The target is a carrier domain-containing protein from Alteromonadaceae, possibly just one domain of it. The site is a patch of helices and neighbouring loops, and the binder is a nanobody (VHH).

Target sequence: MSMRETLLSIIEQSFEELNDTREPGNLLSFHPEVALYGANSSLDSVDLVNLLLAIEERIEDELDISFTIANEKALSQKNSPFKTVKSLCDYLQIELAK

Starting nanobody: QVQLVETGGGLVQAGGSLRLSCAASGSLLNVENMGWFRQAPGKEREFVATIKWSDGSPYYADSVKGRFTISRDNGKNMVYLQMHSLKPEDTAIYYCAAILVFYDRDFQLLVYWGQGTQVTVSS

Backbone model:
């Protein structure tokens, strides 16, 4: 699998983990354009932190990389990593190739 | 830049109580929530409790509702976690977190973490 396919799988599994604790009428749908935060998202900031922690643990388990997503480097990005699933995946692909 | 220092961890028997403190320094300008997460060995870091910085509204994980109380002292930039009826499964490193959100263009998120304080609950 490519790195991008691996990262998308990791993000999808992390969505499923969050859905295990959510109400049936409030489940997250996984696709590249899903908003991670804001008026078009059912995640509050604590929910988003929980999602990022799940992603970070799967990255460490599958790729043996210790990485913190919501840091000052992410804040410095011209385009926010936290807008959509696609923007998060794009950011991770760049950062983890370093 | 936010620096967070936790105190108050320790060893306690099941059924006992502890109070954790988190001293925050630096700019709290964009802090949306402050609170506590915990991590037991071999498990992912998990949410415990937060307090919304704008109005003091608390929010708790189901596993701690009724046993833990989060509070703040805005005059001292302190956040507290009062823990009662402690169970062995509460054993973990407890981390203070400051969740910053920036709304002014694209949404941006930044989390500052403390170094953690150990809580050990013996049976």
């Amino acid at each position: 699998m490519s790195m991008r396919e691996t990262l998308l799988s990791i993000i999808e599994q992390s969505f499923e983990e969050l859905n295990d604790t959510r109400e049936p009428g409030n489940l997250l749908s996984f696709h590249p354009e899903v908003a991670l935060y804001g008026a078009n998202s059912s995640l509050d900031s604590v929910d988003l932190v929980n999602l990022l922690l799940a992603i970070e643990e799967r990255i460490e388990d599958e790729l043996d990389i210790s990485f913190t997503i919501a840091n000052e480097k992410a804040l410095s990005q011209k385009n926010s990593p936290f807008k959509t699933v696609k923007s998060l995946c794009d950011y991770l692909q760049i950062e983890l190739a370093k | 830049q936010v620096q967070l220092v936790e105190t108050g961890g320790g060893l306690v028997q099941a059924g006992g109580s502890l109070r954790l403190s988190c001293a925050a320094s630096g700019s709290l300008l964009n802090v949306e929530n402050m609170g506590w997460f915990r991590q037991a060995p071999g498990k992912e870091r998990e949410f415990v409790a937060t307090i919304k910085w704008s109005d003091g509204s608390p929010y708790y994980a189901d596993s701690v509702k009724g046993r833990f109380t989060i509070s703040r002292d805005n005059g001292k930039n302190m956040v507290y976690l009062q823990m009662h009826s402690l169970k062995p499964e509460d054993t973990a490193i407890y981390y203070c977190a400051a969740i910053l959100v920036f709304y002014d263009r694209d949404f941006q998120l930044l989390v500052y973490w403390g170094q953690g304080t150990q809580v050990t609950v013996s049976s």

Residues are numbered sequentially along each chain, not by an antibody scheme. The target offers hydrophobic V46, L48, V49 and L53 beside polar S45, a second helical stretch bearing E72 and L75, and loop residues including Y37, A70, S80 and F82. The nanobody meets them mainly through its CDR3 loop, with help from CDR1, CDR2 and the framework. All structures and binding outcomes here are computer predictions, not measurements. Each round edits the current lead, the best design so far.

## Round 1

The first edits are F102→T + Y112→N, both in CDR3. F102 rests against target L75, and Y112 hydrogen-bonds to target E72.

Computed binding goes down, so the starting design stays. Neither smaller residue keeps steady contact, and binder V111 loses its backbone hydrogen bond to target A70. The replacements probably lack the reach of the aromatic rings.

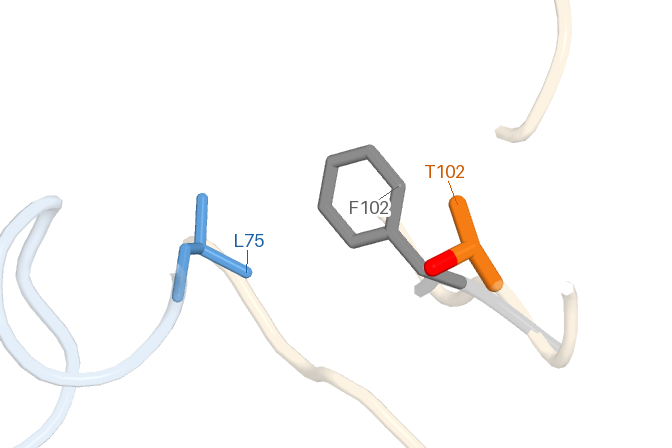
F102→T beside target L75, with the old side chain in gray, the new in orange and the target in blue. In every panel, a dashed line is a polar contact in that particular model; the description keeps to bonds found in a majority of the models.

## Round 2

Next comes E32→L + F102→M + F107→V. In CDR1, E32 hydrogen-bonds to target Y37 and S45. F102 touches target L75, while F107 in CDR3 lies against target Y37, L48 and F82.

The set is predicted to be very harmful and is dropped. No reliable pose emerges. Losing a hydrogen-bonding group and two rings could explain this, but their effects cannot be separated.

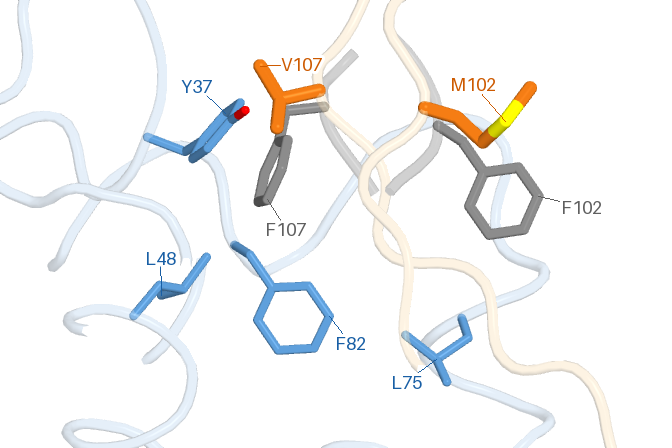
F107→V + F102→M with target Y37, L48, L75 and F82.

## Round 3

N33→H changes a CDR1 residue that hydrogen-bonds to target S45 and touches target V46.

Computed binding goes up, and this variant becomes the current lead. H33 keeps the contact with target V46 but gives up the hydrogen bond. Its ring may cover the valine better, though no new contact accounts for the gain.

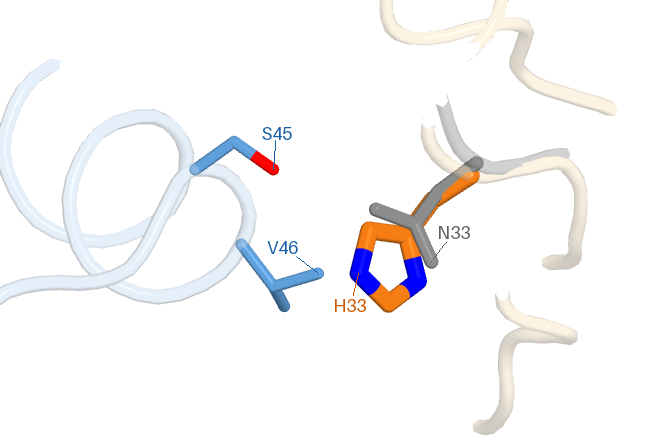
N33→H with target S45 and V46.

## Round 4

In CDR2, T50→S removes a methyl group from a residue that now only grazes target V46.

The edit is predicted to be harmless but brings no gain, and is not kept. Serine grazes the same valine, which suggests the methyl contributes little.

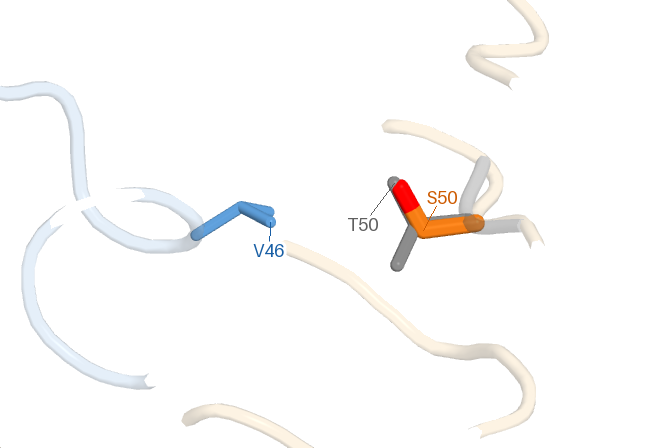
T50→S next to target V46.

## Round 5

R105→H replaces a CDR3 arginine that has no lasting contact with the target.

Computed binding holds about level, and the current lead stays. Histidine finds no steady partner either, so this side chain probably matters little to the interface.

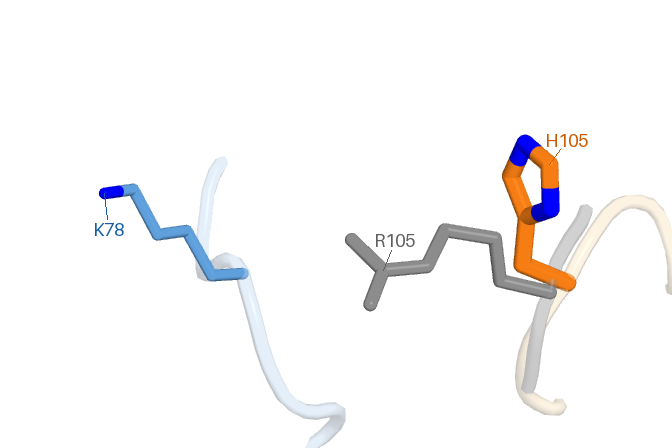
R105→H shown with target K78.

## Round 6

This round tries L29→F + F107→Y. L29, in CDR1, has no steady target contact. F107 lies against target Y37, L48 and F82, and its backbone hydrogen-bonds to target Y37 and S80.

There is little change in computed binding, and neither edit is kept. F29 stays out of contact, while Y107 settles against target Y37, G38 and A39. Its hydroxyl may favor this loop over the more hydrophobic spot, trading one set of contacts for another of similar worth.

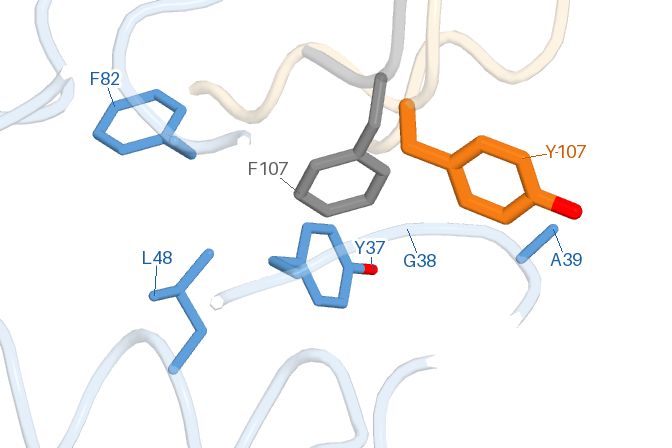
F107→Y among target Y37, G38, A39, L48 and F82.

## Round 7

E32→S shortens and neutralizes the CDR1 glutamate that hydrogen-bonds to target S45.

Computed binding drops sharply, and E32 stays. The variant cannot be placed on the target with confidence. Serine can form hydrogen bonds, but it probably lacks the reach or the charged acceptor that suits the target's hydroxyl.

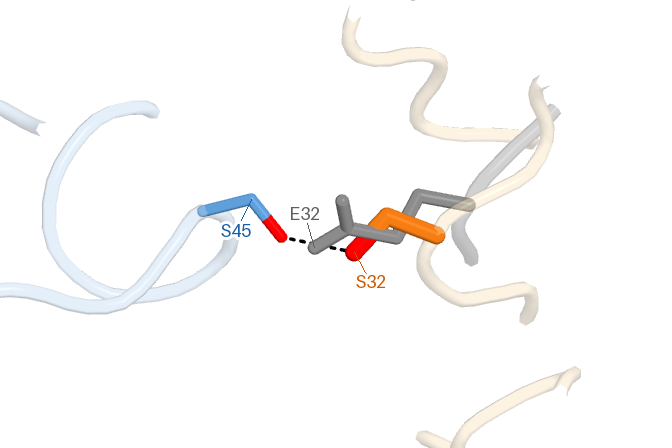
E32→S beside target S45.

## Round 8

The edits are F102→S + V111→F. F102 touches target L75. V111, also in CDR3, sits against target V49 and shares a backbone hydrogen bond with target A70.

Together they are predicted to be very harmful and are discarded. With no trustworthy pose, the reason is a guess: phenylalanine may crowd the place where the backbones meet, while serine may leave target L75 uncovered.

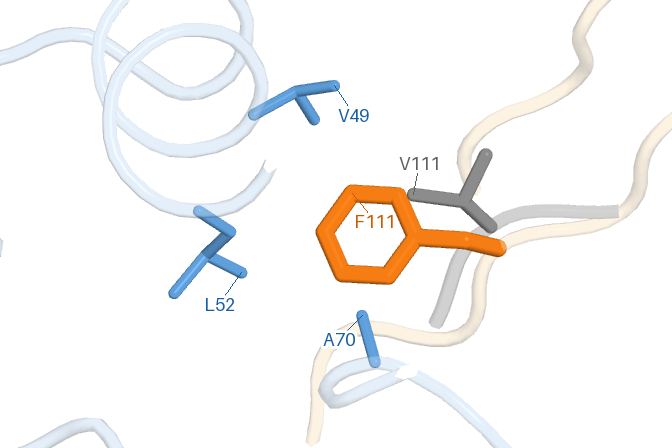
V111→F laid onto the earlier design's pose, with target V49, L52 and A70.

## Round 9

Three CDR3 edits come together: F102→L + F107→Y + L109→G. F102 touches target L75, and F107 touches target Y37, L48 and F82. L109 nestles among target L48, V49, A70 and F82.

Computed binding goes far down, leaving the current lead in place. The pose shifts: L102 moves to target Y37 and F82, Y107 moves to target S80, and G109 merely brushes target L75. Removing the leucine plausibly empties a hydrophobic anchor point, although that edit is not tested alone.

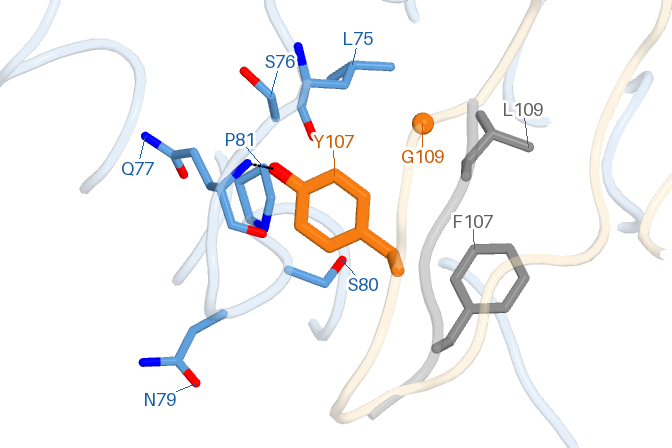
F107→Y + L109→G, with the old binder laid onto the new pose, near target L75, Q77, N79 and S80.

## Round 10

D106→Y + L109→I + Y112→R also stays within CDR3. D106 touches target S80, L109 occupies the patch around target L48 and F82, and Y112 hydrogen-bonds to target E72.

The combination is predicted to be harmful and is set aside. I109 keeps target L48 and F82 but exchanges V49 and A70 for S45. Y106 only skims the target, and R112 hardly reaches target E72 despite their opposite charges. A looser fit is the likely cost.

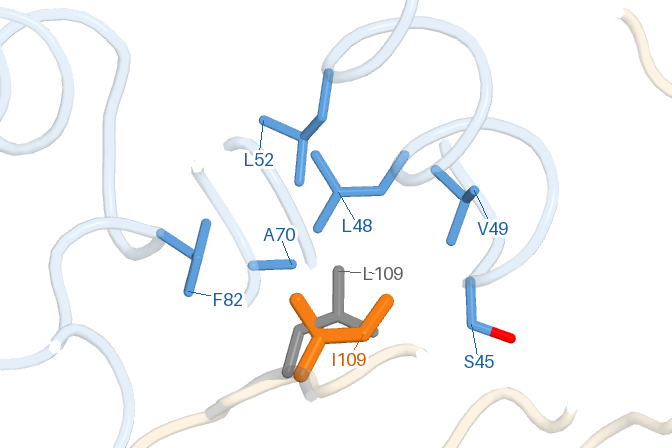
L109→I with target S45, L48, V49, A70 and F82.

## Round 11

Q108→W puts a large ring in place of a CDR3 glutamine that lies against target L75 and S80.

Computed binding falls steeply, so Q108 remains. No dependable pose is found. Tryptophan may simply be too bulky for the space, even with a hydrophobic leucine nearby.

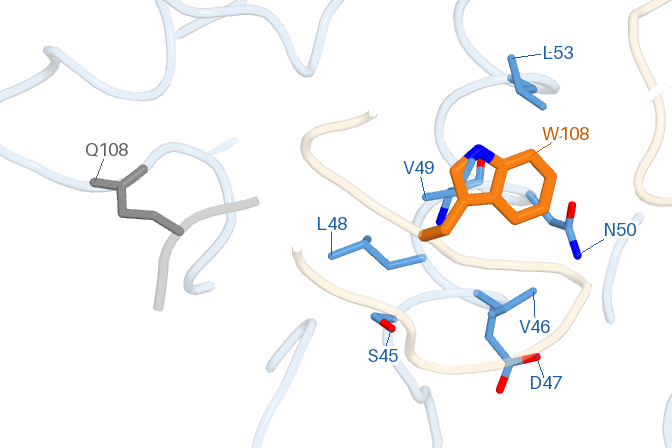
Q108→W laid onto the earlier design's pose, with target S45, V46, L48, V49 and L53.

## Round 12

The next set is D55→S + F107→Y + L110→G. D55, in CDR2, makes no steady contact. F107 rests on target Y37, L48 and F82, and L110 in CDR3 leans on target N71 and E72.

Computed binding goes up, and all three edits join H33 in the current lead. Y107 lies along target Y37, G38 and A39, while G110 just brushes target L75. Binder D106 moves from target S80 to K83, and binder Q108 gains a hydrogen bond to the backbone of target Q77. Binder L109 loses its contact with target A70, and V111 its hydrogen bond there.

F107→Y brings no net gain in round 6, so the other edits or the combination probably matter. Glycine's flexibility may let CDR3 settle more comfortably.

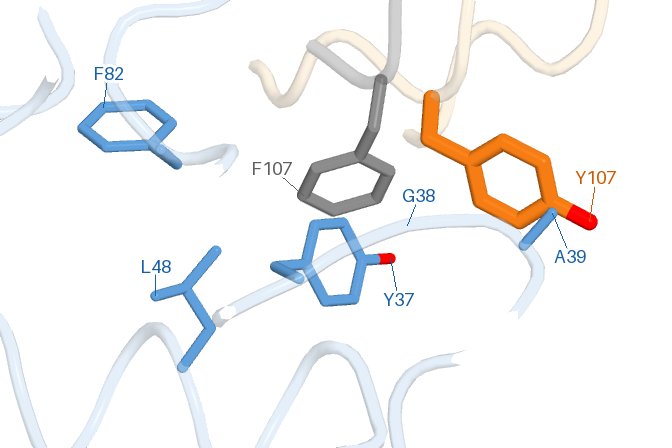
F107→Y with target Y37, G38, A39, L48 and F82.

## Round 13

E32→Y + Q108→N + L109→V alters three contact residues. E32 hydrogen-bonds to target S45. Q108 touches target L75 and S80 and bonds to the Q77 backbone, while L109 meets target S45, L48 and F82.

These edits are predicted to be very harmful and are not kept. The complex has no convincing pose. The shorter CDR3 side chains may fall short of their partners, and tyrosine removes the CDR1 carboxylate; any of these could contribute.

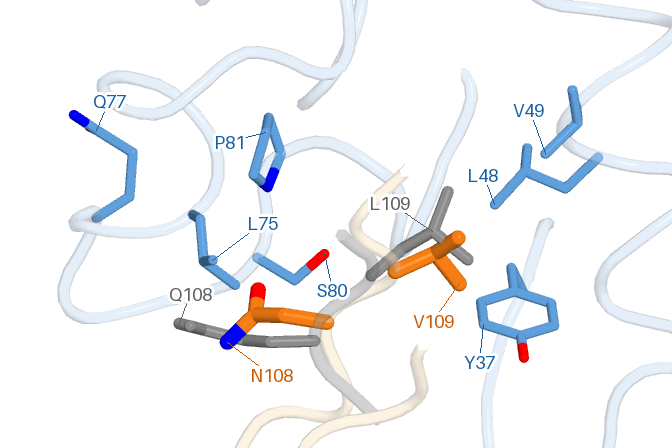
Q108→N + L109→V laid onto the earlier design's pose, with target Y37, L48, L75, Q77 and S80.

## Round 14

H33→N + F102→I restores the original CDR1 asparagine and swaps a CDR3 ring for a branched chain. H33 touches target V46, and F102 touches target L75.

Computed binding goes down by a wide margin, and the current lead stands. N33 regains the hydrogen bond to target S45 but loses V46. I102 still touches target L75, and binder Y107 loses target A39. The direction agrees with round 3, but these modest contact changes do not explain the size of the drop.

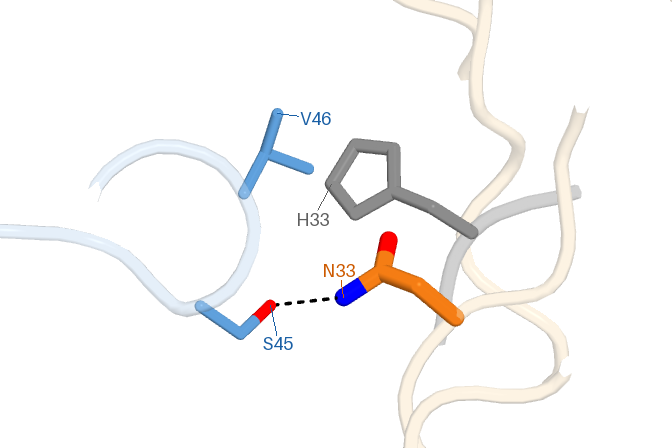
H33→N with target S45 and V46.

## Round 15

The edits are I99→M + D106→K + Q108→D, all in CDR3. I99 rests on target V46 and V49, and D106 forms a salt bridge with target K83. Q108 contacts target L75, S80 and the backbone of Q77.

The set is predicted to do great harm and is dropped. No reliable pose results. Lysine would face a like charge at target K83, and aspartate cannot donate a hydrogen bond as glutamine can. Both are plausible causes, and methionine may add to them.

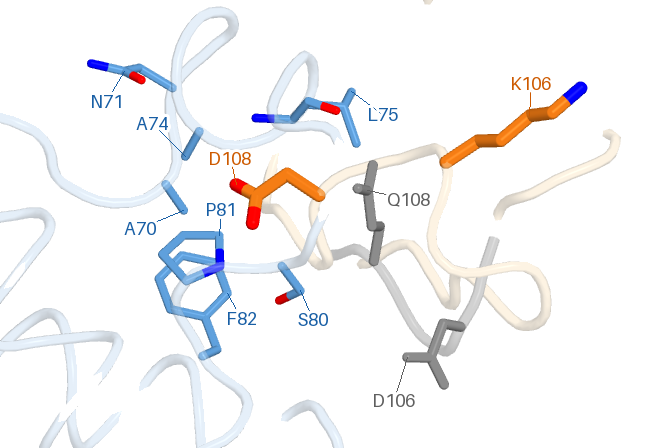
D106→K + Q108→D laid onto the earlier design's pose, with target A74, L75, S80 and F82.

## Round 16

E32→D + L100→V shortens two side chains by one carbon each. E32 hydrogen-bonds to target S45, while L100 in CDR3 has no steady partner.

Computed binding rises, and both edits enter the current lead. D32 keeps the hydrogen bond and V100 stays out of contact, so the contacts do not explain the gain. A shorter acid may lose less freedom on binding, or valine may steady the loop.

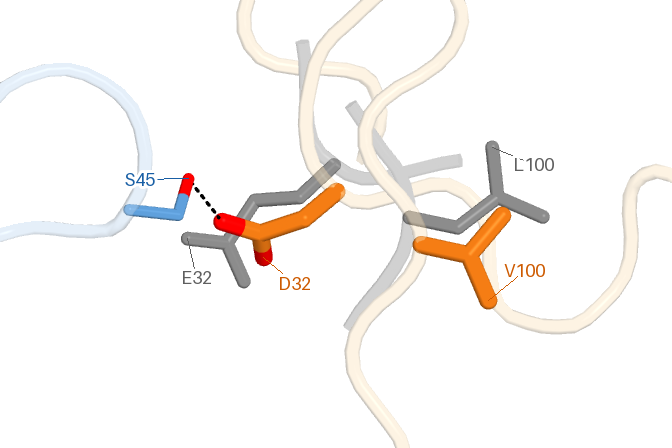
E32→D + L100→V with target S45.

## Round 17

V111→G removes a CDR3 side chain that touches target V49, A70 and N71. Its backbone now hydrogen-bonds to those of target N71 and E72.

Computed binding goes down sharply, and V111 is retained. The variant has no well-defined pose. Valine probably supplies hydrophobic contact while holding the backbone in shape for pairing, and glycine would do neither well.

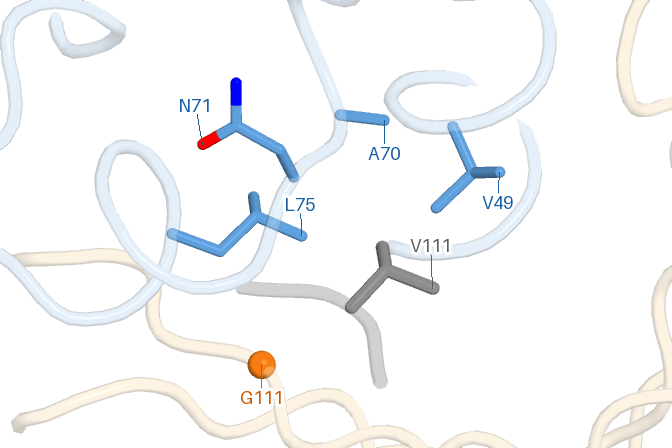
V111→G with target V49, A70, N71 and L75.

## What the predictions favor

The best design is the one from round 16, carrying E32→D + N33→H + D55→S + L100→V + F107→Y + L110→G. Its computed binding is far above that of the start, and its interface is modelled with confidence.

Final nanobody: QVQLVETGGGLVQAGGSLRLSCAASGSLLNVDHMGWFRQAPGKEREFVATIKWSSGSPYYADSVKGRFTISRDNGKNMVYLQMHSLKPEDTAIYYCAAIVVFYDRDYQLGVYWGQGTQVTVSS

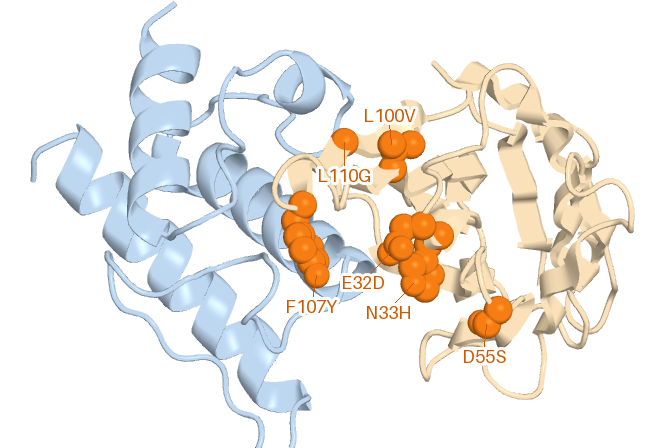
The final complex, with the target in pale blue, the binder in pale orange and side chains that differ from the start as orange spheres.

The predictions favor a binder that covers the target's hydrophobic patch with well-fitted side chains. Binder L109 sits on target L48 and F82, and binder V111 touches target V49 while pairing with the target's backbone. Binder I99 and framework F37 and F47 together cover target V46, V49 and L53, though these framework residues are never varied. Histidine is preferred to asparagine at binder position 33, and every set that replaces F102, beside target L75, lowers computed binding.

Around this core, the favored binder has an acid at 32 for target S45, an acid at 106 for target K83, and glutamine at 108 to reach the target's backbone. Tyrosine at 107 and glycine at 110 are favored as part of a set.

The predictions argue most directly against serine at binder position 32, tryptophan at 108 and glycine at 111. With less certainty, because the edits come in groups, they also discourage shrinking L109, enlarging V111, replacing Y112 or reversing the charge at 106.